Side-chain swaps in an antibody against ribosomal protein uS9

The starting design is an antibody Fv that sits across the strands of small ribosomal subunit protein uS9 from Elusimicrobiota. All structures and binding changes here are a computer model's predictions, not experimental observations.

Target sequence: MGKNEAVRATGRRKNAIAQVRVLPKGEGKITVNAKPVEIYFNGLPHQVRDVRSPLEVIESAKGNDYVVKVIGGGISGQAGAARHAIARALVKVDEKNKKALKAAGFLTRDPRMVERKKSGQPKARKRFQYSKR

Starting design: VH: EVQLQESGPSLVKPSQTLSLTCSVTGDSVTNQAWSWIRKFPGNKLEYMGYIFSDGNTEYHPSLKSRISITRDTSKNQHYLQLSSVTTEDTATYYCANFLGDYWGEGTLVTVSA VL: DIVLTQSPATLSVTPGDSVSLSCRASQSVEDLLHWYQQKSHESPRLLIKYASESVSGIPSRFSGSGSGTDFTLSINSVETEDFGMYFCQQLDLDLTTFGGGTKLEIK

The two are predicted to dock like this:
């Protein structure tokens, strides 16, 4: 039932892979590996906020539920992969969502698109303290 | 460097349970997802299932009723159990990480009366 | 299930030839496709990850291309150590699957 109606997409961040199924007529609930997203990330607000951020850009997305599977990488990478998967799924739901999601940077999986070459600083300076668990 | 080694019996009788161990060195068994794959005579690979870093599992649907993948974090090992085997389960069994960059040497398991 | 169809089943070549191996998916797997080599009595070895990304320690004569449903592994100037089986794998987290393989053999 839900599988046949579900829009599916994948996301990736380094060694993390995420798959999402979008369930219509929902309440904006997100599960990750069969747990509520808040439980899966042990209440860590940065990761939960990352995963939910596409729903803040696309208000109509709060009318769906999201079933996410993640594997590989660390907690920060998995949150990024999940965000990427949800964003790509929302483009499949409605192509009009693409412009806003692209402008927010949610359709890019490769972190080297983000300031990777400026001044030669390692990306860990900006994100190391959050991506390390 | 991560290293994987399978161990277990090379001969199992039909209807018994096949049990294999994968010993992991160079990384913690909780740091990755770990897989079991088998190669049948005739060079066909089948992905059997995997255990996530958090302990949850996913299994091939055709095996779901008879497969169990578990781990013991204190021994840094993960395990395959396949119940009710038949001669069609004769294969070389490999453990690997999910992303496929580390593989064990493989162990041939023959199922015969 | 996502079915991966590899062709040809067997490819006979002379060392020095350049070859292409095909993997076609029954539905889009985006770029989540890995290529492996397996020689007789050895474990599979990851050659190409995510359709086209290089793997440390793999000779540069191996390259991958494609996305969606059609993927190609290219071997530029086959060497004698390259003979063996080649498999593609798609990484659907519900059910990852392998292709049926291509045997690369000496003509």

Numbering runs sequentially along each chain. Antibody residues are marked VH or VL, and unmarked residues belong to the target. Acidic side chains in the VL loops meet R8, R12, R21, R88 and R109, while VH A33, VH Y50, VH F98 and VL L93 gather around I71. Each mutant is made from and compared with the current lead, initially this design.

Problem: VH L99 and VL L91 graze I17, the former also N15, and VL E53 forms a salt bridge with R12. What do VH L99V, VL E53N and VL L91F do together?

Solution: They are expected to hurt badly. The model finds no reliable placement for the mutant, so contacts cannot identify the cause.

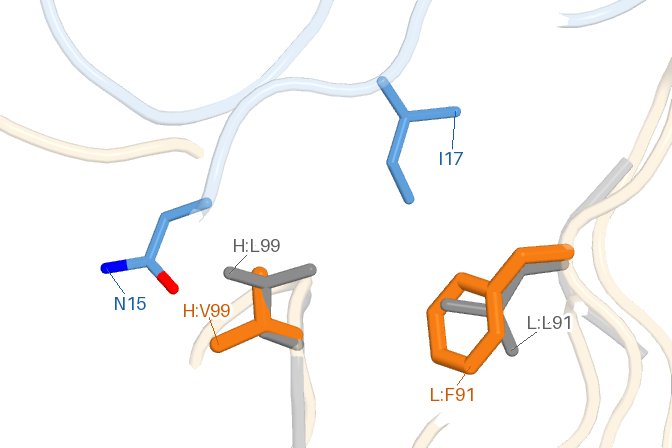
VH L99V and VL L91F near N15 and I17, overlaid on the lead's pose, with old side chains gray, new ones orange and target residues blue. Throughout, dashed lines are the polar contacts of just the one model drawn; only those that persist from model to model count as bonds in the text.

Problem: VH A33 touches I71, VH E58 pairs with K69, and VL D92 bonds to R8 and Q19. How do VH A33V, VH E58Y and VL D92W fare?

Solution: The calculation strongly disfavors them and leaves the pose uncertain. Trading acids for aromatic rings plausibly costs attraction to this basic surface.

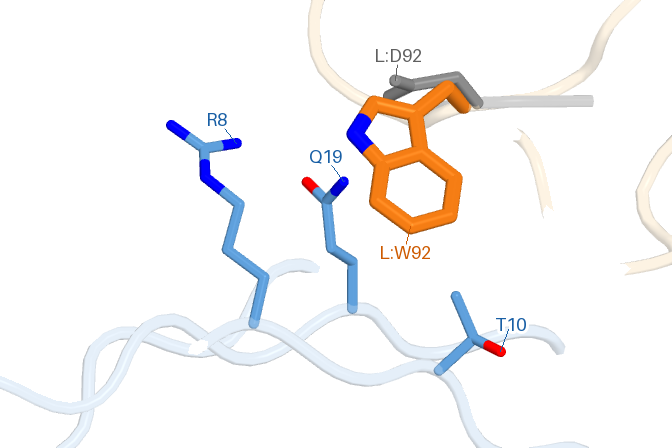
VL D92W with R8, T10 and Q19.

Problem: Consider VH E58Q with VL D31Q, VL Y50P and VL L93Y. The original acids pair with K69 and with R12 and R109, respectively; the tyrosine rests against R12, and the leucine against I17, Q19, K69 and I71. What follows?

Solution: Binding is predicted to diminish sharply, with no dependable pose. Lost charge, proline's stiff backbone or tyrosine's bulk could each contribute.

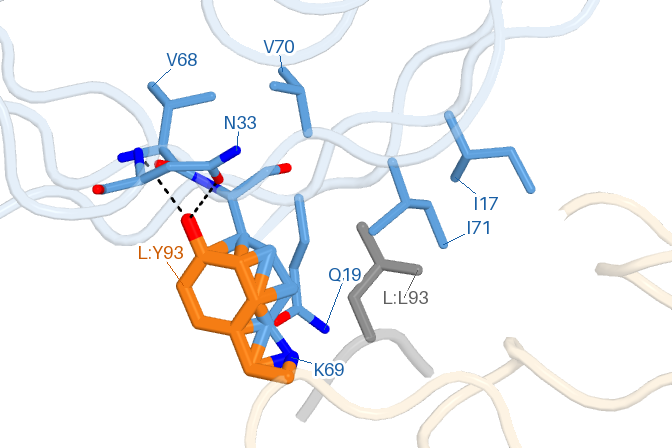
VL L93Y among I17, Q19, K69 and I71.

Problem: VL L93 also hydrogen-bonds to Q19 through its backbone, and VL D94 pairs with R8, R21 and K69, the partner of VH E58. What of VH E58Y, VL L93I and VL D94Y?

Solution: This mutant is expected to hurt greatly and cannot be placed with confidence. Removing both acidic partners of K69 is one possible reason.

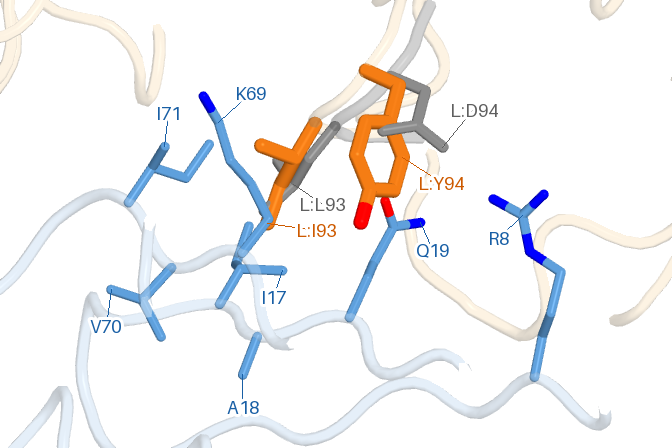
VL L93I and VL D94Y near R8, Q19, K69 and I71.

Problem: VH D54 brushes N33 and VH F98 lies against I71. How do VH D54E and VH F98L perform with VL L93V and VL D94Y, which replace the leucine beside I71 and the acid beside R8, R21 and K69?

Solution: They are heavily disfavored by the calculation, and the pose is unresolved. Smaller side chains around I71 and lost salt bridges may both matter.

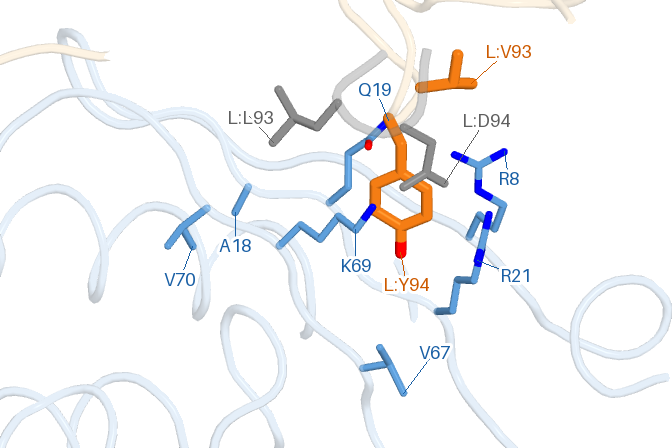
VL L93V and VL D94Y near R8, R21 and K69, overlaid on the lead's pose.

Problem: VH F98L changes a neighbor of I71, while VL D31N, VL E53Q and VL D92S replace acids that between them engage R8, R12, Q19 and R109. What is the effect?

Solution: The set is predicted to diminish binding steeply, leaving no trustworthy pose. These polar replacements can hydrogen-bond but cannot offset arginine's charge, which may contribute.

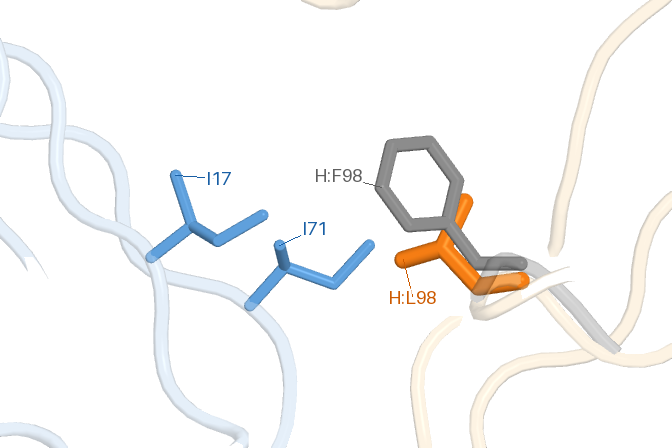
VH F98L near I17 and I71, overlaid on the lead's pose.

Problem: VH F52 contacts N33, VL Y50 contacts R12, and VL D92 bonds to R8 and Q19. What happens with VH F52Y, VL Y50W and VL D92S?

Solution: They are expected to hurt severely, and the model settles on no pose. Larger rings may crowd the interface, or the missing acid may be responsible.

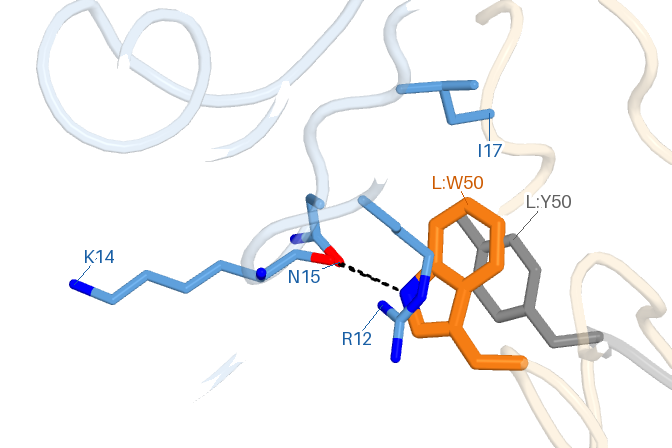
VL Y50W with R12, K14, N15 and I17.

Problem: VH L99, in CDR-H3, lightly touches N15 and I17. What does VH L99H do alone?

Solution: It is predicted to boost binding and becomes the current lead. Histidine hydrogen-bonds to the backbone of N15, which leucine's side chain cannot do, so a polar ring probably suits this loop. Elsewhere, VL E53 gains a salt bridge with R109, VL E30 leans on T10, and VH F52 leaves N33.

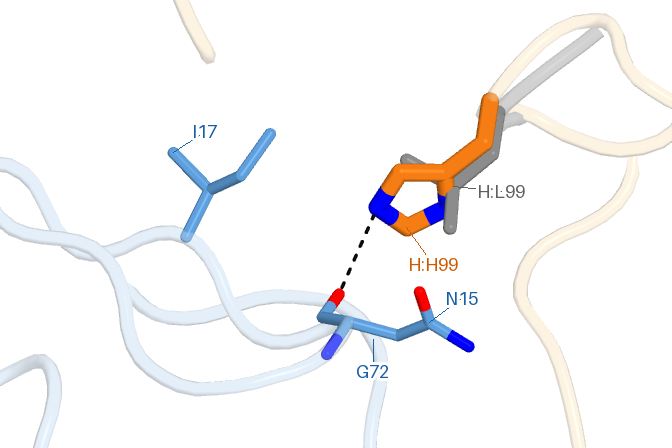
VH L99H with N15, I17 and G72.

Problem: VH N31 has no lasting contact, VH A33 touches I71, VH F52 now touches K69, and VL L91 grazes I17. How do VH N31S, VH A33D, VH F52T and VL L91F fare?

Solution: The calculation favors them, and all carry forward. VH D33 keeps the I71 contact and adds a hydrogen bond to the G72 backbone, while VH T52 moves against I71. VH S31 stays uninvolved, VL F91 brushes Q19, and VL E53 loses R109. A closer fit around I71 may explain the gain, though no swap is isolated.

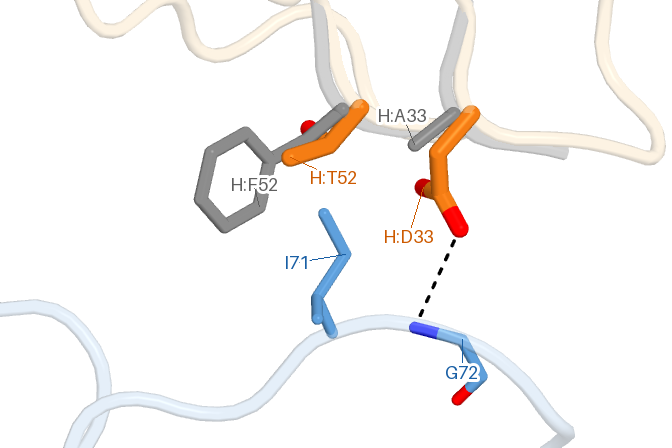
VH F52T and VH A33D beside I71 and G72, with the previous binder overlaid on the new pose.

Problem: VH N56, in CDR-H2, makes no consistent contact. What does VH N56F do?

Solution: It is expected to hurt and is set aside. The ring reaches N33, A34 and K69, but VH T52 loses I71, and VL D92 trades R8 and Q19 for hydrogen bonds to T10. VL D94 gains a backbone bond to Q19. In this setting, the new contacts apparently fail to repay those displaced.

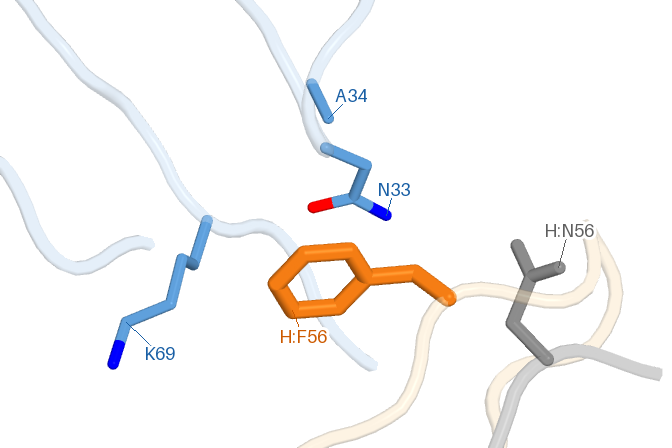
VH N56F with N33, A34 and K69.

Problem: VH D33 engages I71 and G72, VH E58 pairs with K69, VL E30 hydrogen-bonds to T10, and VL Y50 covers R12 and I17. What comes of VH D33S, VH E58I, VL E30V and VL Y50F?

Solution: The mutant is disfavored by the calculation. The pose shifts: VH S33 bonds to the G73 backbone, and other VH residues reach N15, G74 and I75. VL V30 touches T10 and VL F50 keeps its neighbors, but VH I58 loses K69, VL D31 loses R12, and VH Y50 and VH T52 leave I71. Those losses probably outweigh the gains.

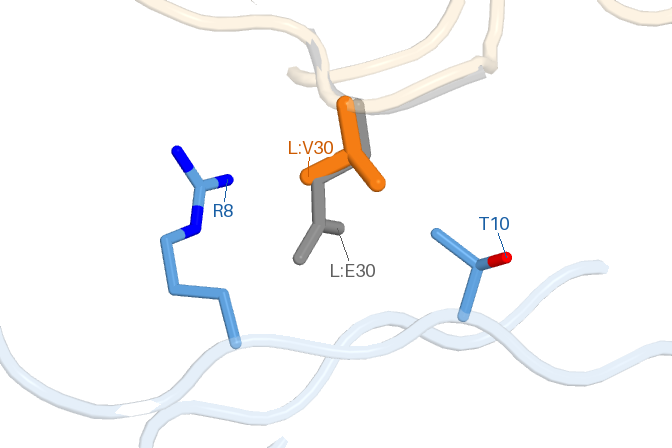
VL E30V near R8 and T10, with the lead overlaid on the new pose.

Problem: VH D101, in CDR-H3, has no regular target partner. What is the effect of VH D101E?

Solution: Predicted binding is about the same, so the current lead stays. The longer acid only skims N15, apparently adding little.

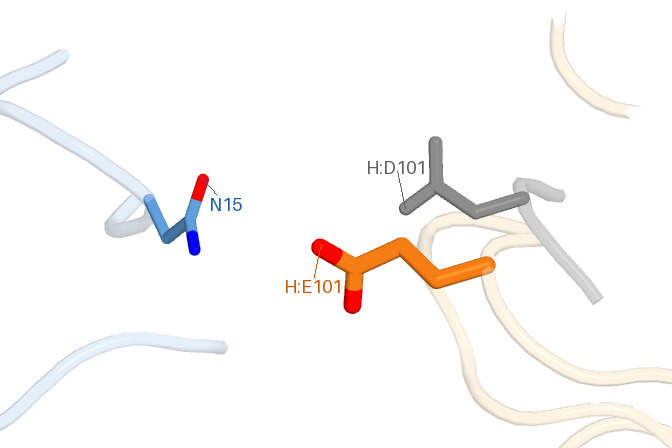
VH D101E near N15.

Problem: VL K49 is a framework residue without a stable target contact. What does the charge reversal VL K49E do?

Solution: The calculation is essentially indifferent, and the swap is not kept. The glutamate finds no partner, suggesting that negative charge needs suitable placement. VH H99 loses its bond to N15 without evident cost, so that bond may not fully explain histidine's earlier gain.

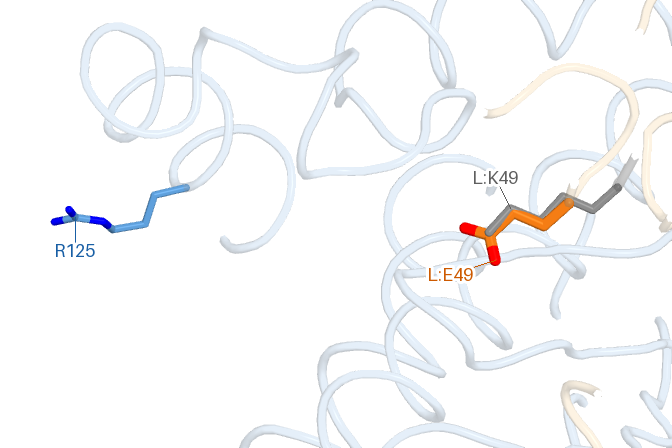
VL K49E with R125.

Problem: VH F98 contacts I71, VL E53 pairs with R12, VL D92 with R8 and Q19, and VL D94 with K69. How does VH F98Y fare with VL E53Q, VL D92Q and VL D94Q?

Solution: A large loss of binding is predicted, with no convincing pose. Neutralizing both CDR-L3 aspartates is a plausible but unisolated cause.

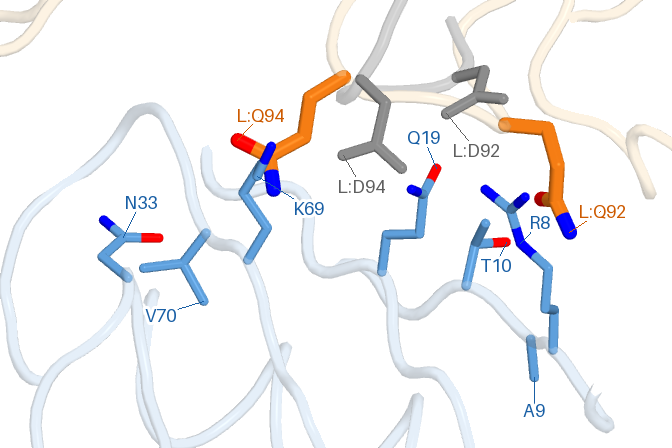
VL D94Q and VL D92Q near R8, Q19 and K69, overlaid on the lead's pose.

Problem: VH F98 touches I71, VL D31 pairs with R12, VL Y50 covers R12 and I17, and VL F91 grazes Q19. What about VH F98H, VL D31S, VL Y50F and VL F91L?

Solution: They are expected to make little difference, and the current lead remains. VH H98 retains I71, VL F50 adds N15, VL L91 meets I17, and VL E53 regains R109. These may offset VL S31 losing R12 and VL D92 losing R8.

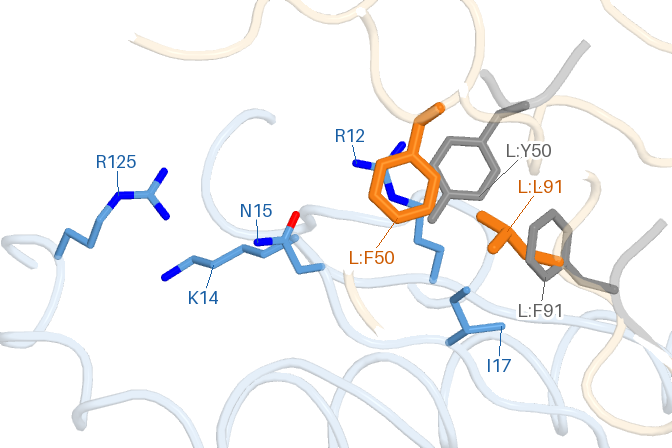
VL Y50F and VL F91L near R12, N15 and I17.

Problem: VH D54 and VH N56 lack persistent contacts, while VL E53 pairs with R12. What do VH D54G, VH N56F and VL E53Q do together?

Solution: They are expected to help, and this mutant becomes the current lead. VH F56 again meets N33, A34 and K69, while VH G54 and VL Q53 hold no partner. This time VH T52 keeps I71 and VL D92 keeps R8 and Q19. Glycine may let CDR-H2 accommodate the ring, but its role cannot be separated from that of VL E53Q.

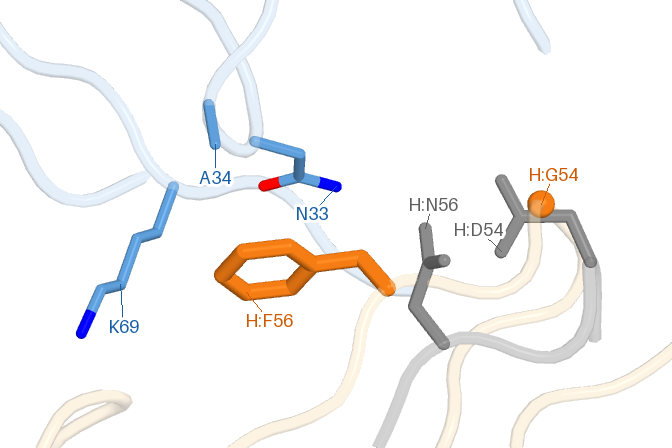
VH N56F and VH D54G near N33, A34 and K69.

That mutant is the best overall, with a confidently modelled interface and far better predicted binding than the start. It carries N31S, A33D, F52T, D54G, N56F and L99H in VH, and E53Q and L91F in VL.

Final design: VH: EVQLQESGPSLVKPSQTLSLTCSVTGDSVTSQDWSWIRKFPGNKLEYMGYITSGGFTEYHPSLKSRISITRDTSKNQHYLQLSSVTTEDTATYYCANFHGDYWGEGTLVTVSA VL: DIVLTQSPATLSVTPGDSVSLSCRASQSVEDLLHWYQQKSHESPRLLIKYASQSVSGIPSRFSGSGSGTDFTLSINSVETEDFGMYFCQQFDLDLTTFGGGTKLEIK

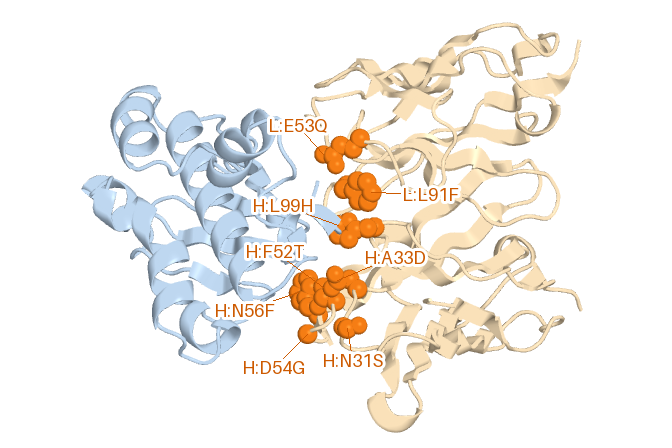
The final complex, with the target pale blue, the binder pale orange and side chains that differ from the start as orange spheres.

The predictions favor a binder that surrounds I71 with close-fitting side chains and matches the nearby basic residues with acids. VH D33, VH Y50, VH T52, VH F98 and VL L93 enclose I71, while VL L32 and VL Y50 lie against R12. VL D92 and VL D94 serve R8, R21 and K69, joined at K69 by VH E58; VL D31 meets R12 and R109, and VL E30 meets R88. At the target's loops, histidine at VH 99 and aspartate at VH 33 can bond to the backbone of N15 and G72. Phenylalanine at VH 56 is favored only in company with VH D54G and VL E53Q.

The main thing to avoid is disturbing VL D92, VL L93 and VL D94: every mutant altering any of them is strongly disfavored, although always alongside other swaps. VL D31 and VL E53 appear more replaceable. The predictions also argue against adding charge that finds no partner in the hope of a gain, or adding bulk that displaces established contacts.